An arginine sits at the edge of a greasy patch between two helices of 2-oxo-4-hydroxy-4-carboxy-5-ureidoimidazoline decarboxylase from Alphaproteobacteria, offering both a positive charge and a long flank to lean on. Our 64-residue minibinder covers this site. Every structure and outcome here is computed, so even the plausible effects are only predictions.

The target: MPTDGITLGAINEADDAAAAGMIVPFIERSPLLAARVARRRPFRDPDALAEAVRVEIGALSHDELVAVLRGHPELAPPAPEAMTSHSQSEQGRLGLFVPDGEVRSRLAELNRIYREKFGFPFIVALVRHPDLASVLAAFTVRLSSTAEEEMAAARDEIAAVSRSRILAALGPGDDQAPEPPSFAAQSALG

The starting binder: QKEKLTKEEKKMAKREQKRWEYAKSIEEIAKEEKKKGNSPNNKKTILKIIDAILRMAKEFLKDQ

Here is the predicted structure of the unmutated complex.
Amino acid sequence: MPTDGITLGAINEADDAAAAGMIVPFIERSPLLAARVARRRPFRDPDALAEAVRVEIGALSHDELVAVLRGHPELAPPAPEAMTSHSQSEQGRLGLFVPDGEVRSRLAELNRIYREKFGFPFIVALVRHPDLASVLAAFTVRLSSTAEEEMAAARDEIAAVSRSRILAALGPGDDQAPEPPSFAAQSALG
Amino acid sequence: QKEKLTKEEKKMAKREQKRWEYAKSIEEIAKEEKKKGNSPNNKKTILKIIDAILRMAKEFLKDQ
């Protein structure tokens, strides 16, 4: 993964350009957004970095947001190897990297309808969905939205994508101080 | 307060109810296929769901 070896400490200690370069892998193909986030260093913890991303996404103008959204892949894109490594993994979990040909053809039609209505691809934080049926249910709600509702939803989804990638790479993983074992020790009643 | 909903507010409420009904119908397709032993990632299930969405699409595109 392109985030291997990136640490929060390295991001915090780097200059603006180097920090942005370390942040850009967490943000689907948006160097502008990565640069804005880098200027908010230092980050206390991975949650603070994820929040900075969310805040900067919220600060994007309409045209800036549309450009960022257009940099994200649709479901089962026609050139799957062209996606970032994170997007390939996220889509692959749901069978969307090289789906069955009939499924791909039907998804392509849904993608065209969505893009015709909104002018950007359908974006969803795939990690939050247990299966493709769940994604398609969300697609239905999203397709029926007004333009204003959909822009707000898409903004939330790209923030969720970046948050998931940040937390997976930088923590709180299994080596964080998780739920304290003191619950078990405190209730040592068995 | 219900008596004072504008015409526009009533139209929006009806649109939201319809959108949720469509989402629920998609979930019901997956549930019915699961009862038949088909996983939610099964090709037949996914094609049924997509075809349902495609049939509803004209209403989505005209919801303005």
């Amino acid at each position: 993964m392109p985030t291997d070896g990136i640490t929060l400490g390295a991001i915090n200690e780097a200059d603006d350009a180097a920090a942005a370069g370390m942040i850009v892998p967490f943000i689907e193909r948006s160097p502008l957004l990565a640069a804005r986030v880098a200027r908010r260093r230092p980050f206390r913890d991975p949650d603070a970095l994820a929040e900075a991303v969310r805040v900067e996404i919220g600060a994007l103008s309409h045209d800036e947001l549309v450009a960022v959204l257009r940099g994200h892949p649709e479901l089962a894109p026609p050139a799957p190897e062209a996606m970032t490594s994170h997007s390939q993994s996220e889509q692959g979990r749901l069978g969307l990297f090289v789906p069955d040909g009939e499924v791909r053809s039907r998804l392509a039609e849904l993608n065209r309808i969505y893009r015709e209505k909104f002018g950007f691809p359908f974006i969803v934080a795939l990690v939050r969905h247990p299966d493709l049926a769940s994604v398609l249910a969300a697609f239905t709600v999203r397709l029926s939205s007004t333009a204003e509702e959909e822009m707000a939803a898409a903004r939330d989804e790209i923030a969720a994508v970046s948050r998931s990638r940040i937390l997976a790479a930088l923590g709180p993983g299994d080596d964080q101080a998780p739920e304290p074992p003191s619950f078990a020790a405190q209730s040592a009643l068995g | 307060q219900k008596e004072k909903l504008t015409k526009e507010e009533k139209k929006m409420a009806k649109r939201e109810q319809k959108r949720w009904e469509y989402a629920k119908s998609i979930e019901e397709i997956a549930k019915e296929e699961k009862k038949k032993g088909n996983s939610p990632n099964n090709k037949k299930t996914i094609l049924k769901i997509i075809d349902a969405i495609l049939r509803m699409a004209k209403e989505f595109l005209k919801d303005q």

The binder's second helix lays I46, I50 and I53 across the target's L136 and its neighbors, while D51 pairs with that arginine, R106. From the first helix, R15 and R19 reach the target's E149. Residues numbered up to 64 are the binder's, and higher numbers are the target's. Each step mutates the template, the best design so far.

## Step 1

After I26F/I53L/L61K, does predicted binding go down? Yes, it drops. L53 keeps the old contacts with the target's L110, L136 and F139, F26 shifts from A137 to T140, and K61 pairs with E116 but sits near the like-charged R112. Meanwhile R15 loses its salt bridge to E149 and R19 its hydrogen bond to the V141 backbone, which may outweigh the gains.

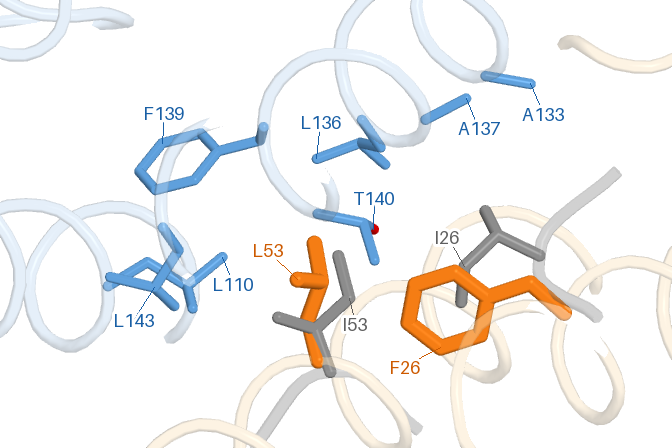
I53L and I26F near the target's L110, L136, A137 and T140, with old side chains gray, new ones orange and target residues blue. Only one of the repeated predictions is pictured each time, with dashes for its possible hydrogen bonds; some don't hold up in repeat predictions, and the text doesn't count them.

## Step 2

Will the target be bound less tightly after R15M/E27D/I50M? Yes, less tightly, the model says. Uncharged M15 cannot pair with E149, a plausible cost. M50 trades the target's L110 for V103, and position 27 loses its faint touch on A137.

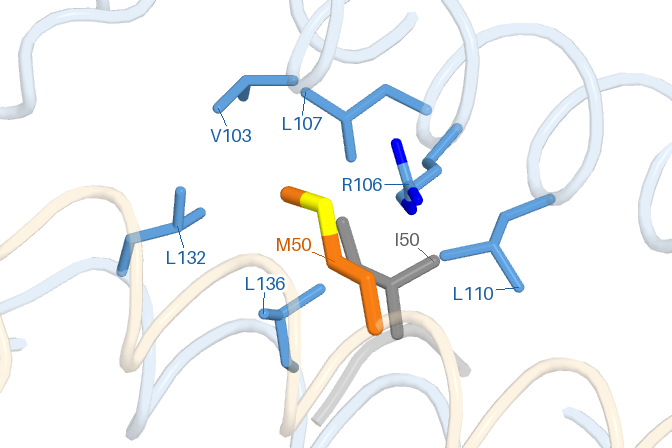
I50M among the target's V103, R106, L107, L110 and L136.

## Step 3

Can I order R15N/I26K/F60W without worrying about losing binding? No, binding is expected to drop. Position 15 lets go of E149, position 26 leaves A137, and bulky W60 only grazes L143, where phenylalanine rested on L143 and S144. The binder shifts, and R19 loses hydrogen bonds too.

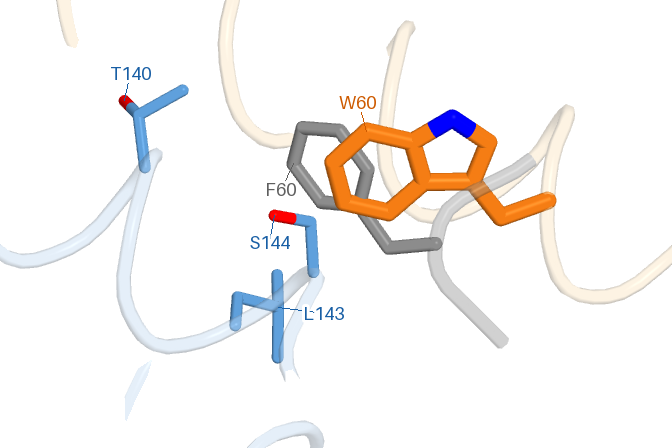
F60W beside the target's T140, L143 and S144.

## Step 4

Does R15K/L47R/L54N lower predicted binding? Yes, sharply, and no reliable complex emerges. In the template, R15 pairs with E149, L47 lies against E102, V103 and R106, and L54 covers E109 and L110. A positive charge beside R106 and a polar amide over L110 are both plausible culprits.

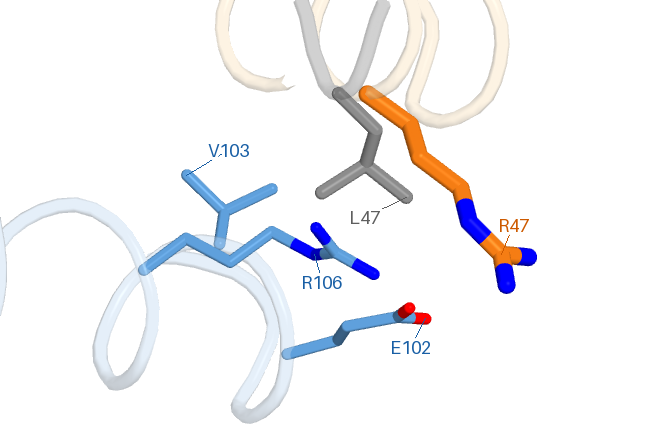
L47R with the target's E102, V103 and R106.

## Step 5

Is the grip looser after A30L/N41H/I46E? Yes, it is predicted to loosen. L30 and H41 make firmer contact with the target's A133 and D131. But where I46 nestled among V103, L132, A133 and L136, E46 reaches only L132. A carboxylate probably suits this oily spot poorly.

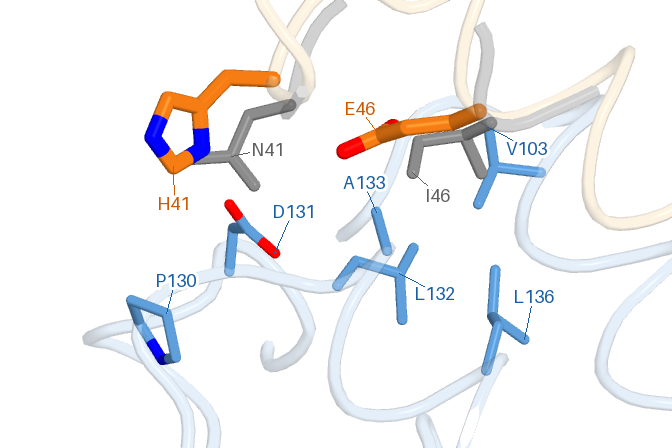
I46E and N41H near the target's V103, D131, L132, A133 and L136.

## Step 6

Can I order Y22M/F60L without risking binding? Yes, predicted binding holds about steady. M22 rests on the target's T140 as tyrosine did, and L60 keeps S144 while giving up L143. Neither aromatic ring seems essential, but with no gain the template stays.

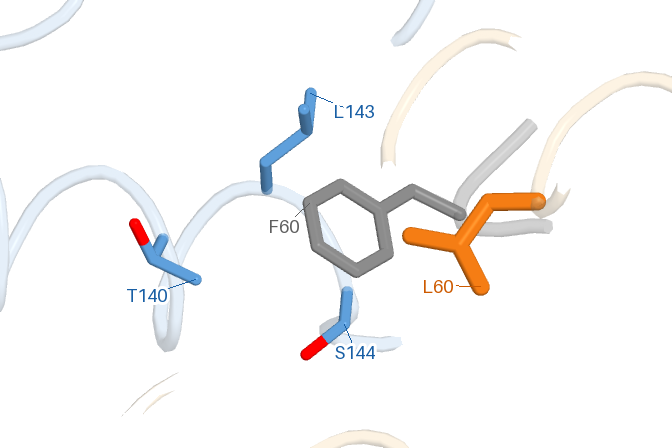
F60L next to the target's T140, L143 and S144.

## Step 7

After E27P/N41Y/F60P, does binding fall? Yes, in the prediction it does. Y41 gains a hydrogen bond to the target's P130 backbone and rests on D131, but neither proline holds a steady contact, so position 60 abandons L143 and S144. Prolines can distort helices, which might explain why R15 and R19 also lose polar contacts.

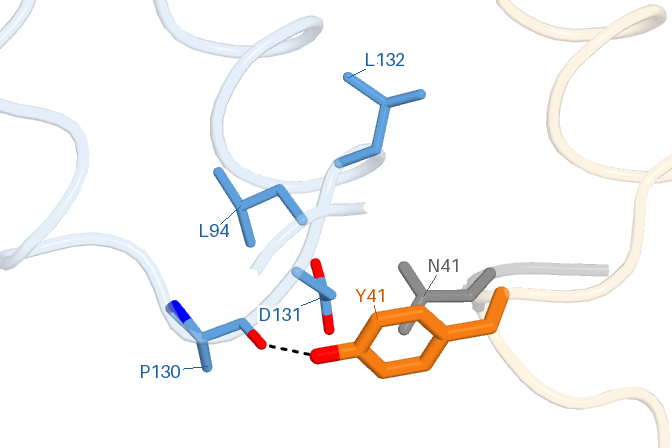
N41Y near the target's P130, D131 and L132.

## Step 8

Will L54M/L61M weaken the hold on the target? No, the computed hold is about the same. M54 covers E109 and L110 just as leucine did, and M61 swaps a brush with I113 for contact with K117. Both positions stay hydrophobic, and the template is unchanged.

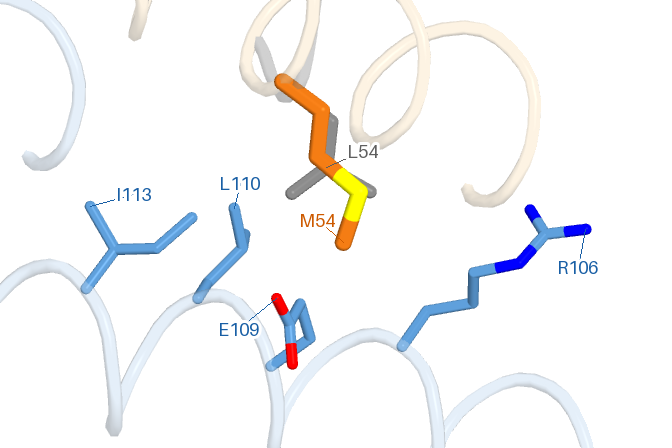
L54M facing the target's R106, E109, L110 and I113.

## Step 9

Is A30L/I50L/L61K safe to order? Yes, binding is expected to improve, and this becomes the template. L50 trades the target's L110 for V103 while keeping R106, L107 and L136, and L54 now leans on R106 too. L30 and K61 only skim A133 and E116. Leucine may fit the patch better, but methionine made the same trade in step 2, so the contacts alone don't explain the gain.

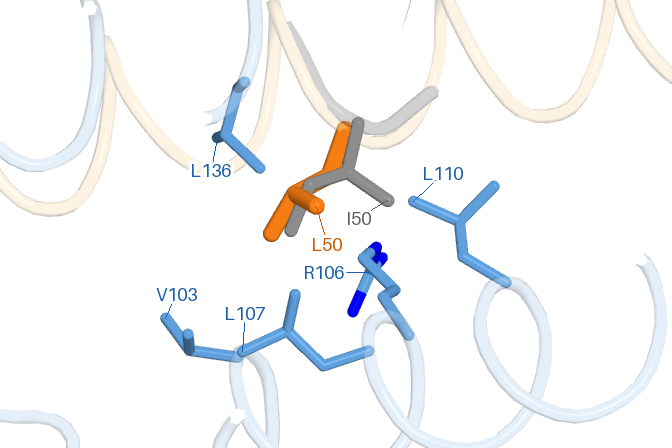
I50L among the target's V103, R106, L107, L110 and L136.

## Step 10

Does predicted binding go down with I26F/L47A/L54I? Yes, it declines. F26 gains packing on the target's A133, L136 and A137, and I54 keeps leucine's partners. Little A47, however, loses E102 and V103, and nearby K43 loses its salt bridge to E102. Thinner coverage at this end may be the cost.

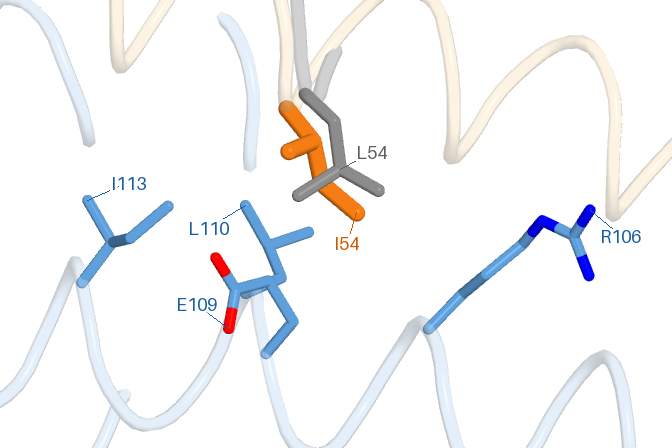
L54I against the target's R106, E109, L110 and I113.

## Step 11

Will the target be held less tightly after R15I/I49L/L50W? Yes, far less by prediction, with no trustworthy placement of the binder. R15 has only glancing contacts in this template, and I49 lies on A133 and L136. L50 fits among V103, R106, L107 and L136, where tryptophan may simply be too big.

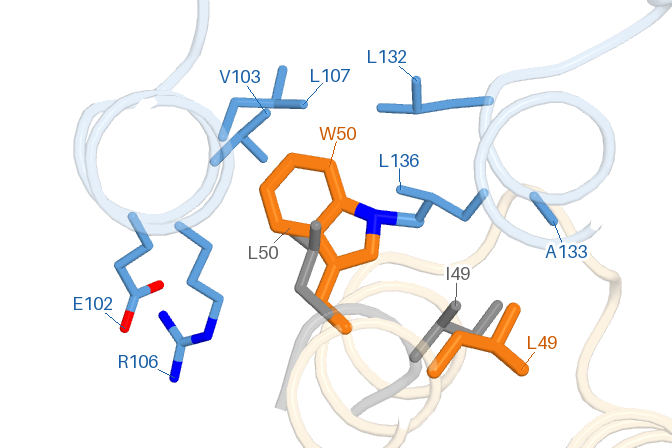
L50W and I49L near the target's V103, R106, L107, A133 and L136.

## Step 12

Can I order I26L/I46S/L54Q and expect to keep binding? No, predicted binding drops steeply, and the model finds no convincing complex. I26 hardly touches the target, but I46 covers V103, L132, A133 and L136, and L54 covers L110. Turning both polar probably strips away too much hydrophobic contact.

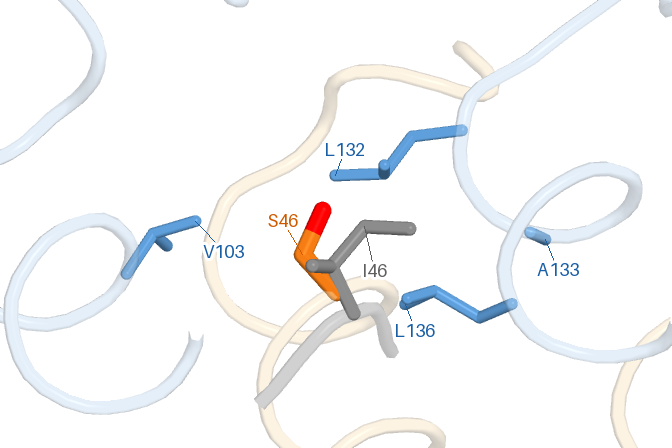
I46S with the target's V103, L132, A133 and L136.

## Step 13

After R19Y/I26H/A57M, is binding going down? Yes, the prediction is lower. M57 adds the target's L143 to its contact with I113, and H26 stays peripheral. Y19 lies on V141 and S144 but lacks arginine's hydrogen bond to S144 and salt bridge to E149, suggesting that packing is a poor substitute here.

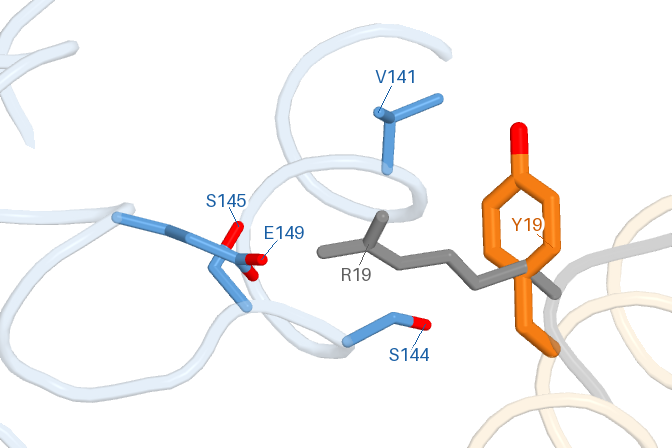
R19Y beside the target's V141, S144, S145 and E149.

## Step 14

Does I26K/I46F/L47P make for looser binding? Yes, much looser in the model, which cannot settle on a complex. Position 26 has little contact to lose. F46 may crowd the spot isoleucine filled between the target's V103 and L136, and P47 may disrupt the helix facing R106.

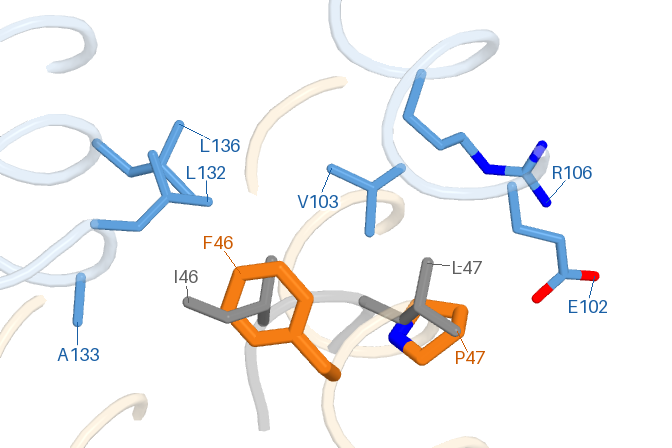
I46F and L47P near the target's V103, R106, L132 and L136.

## Step 15

Can I order L54I/K61L with binding intact? Yes, it is expected to stay about level, so the template stands. I54 meets the same R106, E109 and L110 as leucine, and L61 rests on I113 instead of grazing E116. Both swaps appear tolerated.

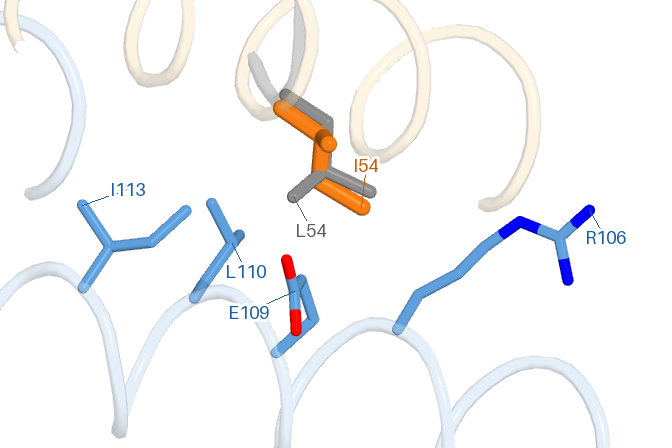
L54I alongside the target's R106, E109, L110 and I113.

## Step 16

Does L47V/F60L reduce predicted binding? No, it rises, and both mutations enter the template. L60 touches the target's L143 as well as S144, which phenylalanine alone of the two contacts in the previous template. V47 keeps R106 but gives up E102 and V103. Unlike with alanine in step 10, K43 stays paired with E102. F60L was part of a neutral change in step 6, so credit is hard to assign.

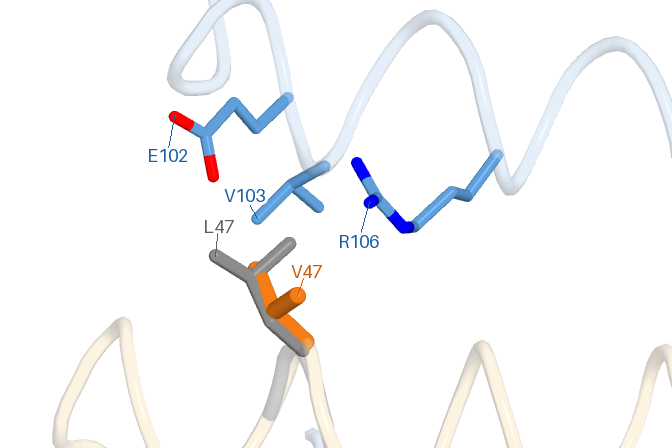
L47V by the target's E102, V103 and R106.

## Step 17

Will the target be bound less tightly after A23Q/I49M/L54I? No, more tightly, by prediction, and all three are kept. Q23 reaches V141, where alanine had no steady contact, while M49 and I54 retain their predecessors' partners. R19 regains its hydrogen bond to the V141 backbone, A57 meets L143, and K58 pairs with E109. The gain may come from a better fit across both helices.

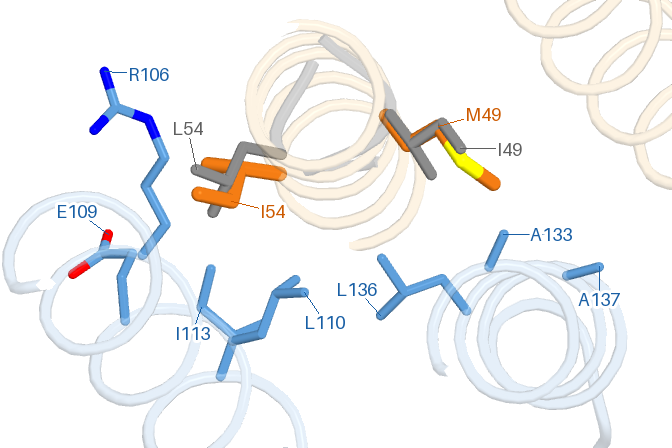
L54I and I49M near the target's R106, E109, L110, A133 and L136.

## What this target wants

The best design comes from step 17 and carries A23Q/A30L/L47V/I49M/I50L/L54I/F60L/L61K. Its predicted binding is far better than the start's, with a confidently modelled interface.

The final binder: QKEKLTKEEKKMAKREQKRWEYQKSIEEILKEEKKKGNSPNNKKTIVKMLDAIIRMAKELKKDQ

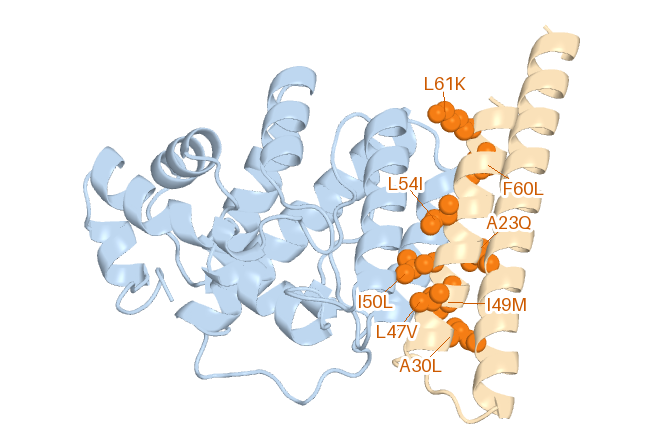
The final complex, with the target pale blue, the binder pale orange and side chains that differ from the start as orange spheres.

The predictions favor a stripe of medium-sized hydrophobic side chains along the binder's second helix. I46, M49, L50, I53 and I54 cover the target's patch of V103, L107, L110, L132, A133 and L136. V47 leans on R106, while A57 and L60 extend the stripe to I113 and L143.

Around that stripe, they favor complementary charges: K43 for the target's D100 and E102, D51 for R106, K58 for E109, and R15 and R19 for E149. R19 also hydrogen bonds to V141 and S144, with Q23 resting on V141 nearby. K61 pairs with E116, though leucine seems to serve as well.

Mutations came in groups, so individual blame is uncertain. Still, the predictions argue against polar residues at 46 or 54, large rings at 46 or 50, prolines within the helices, and replacing either arginine at 15 or 19.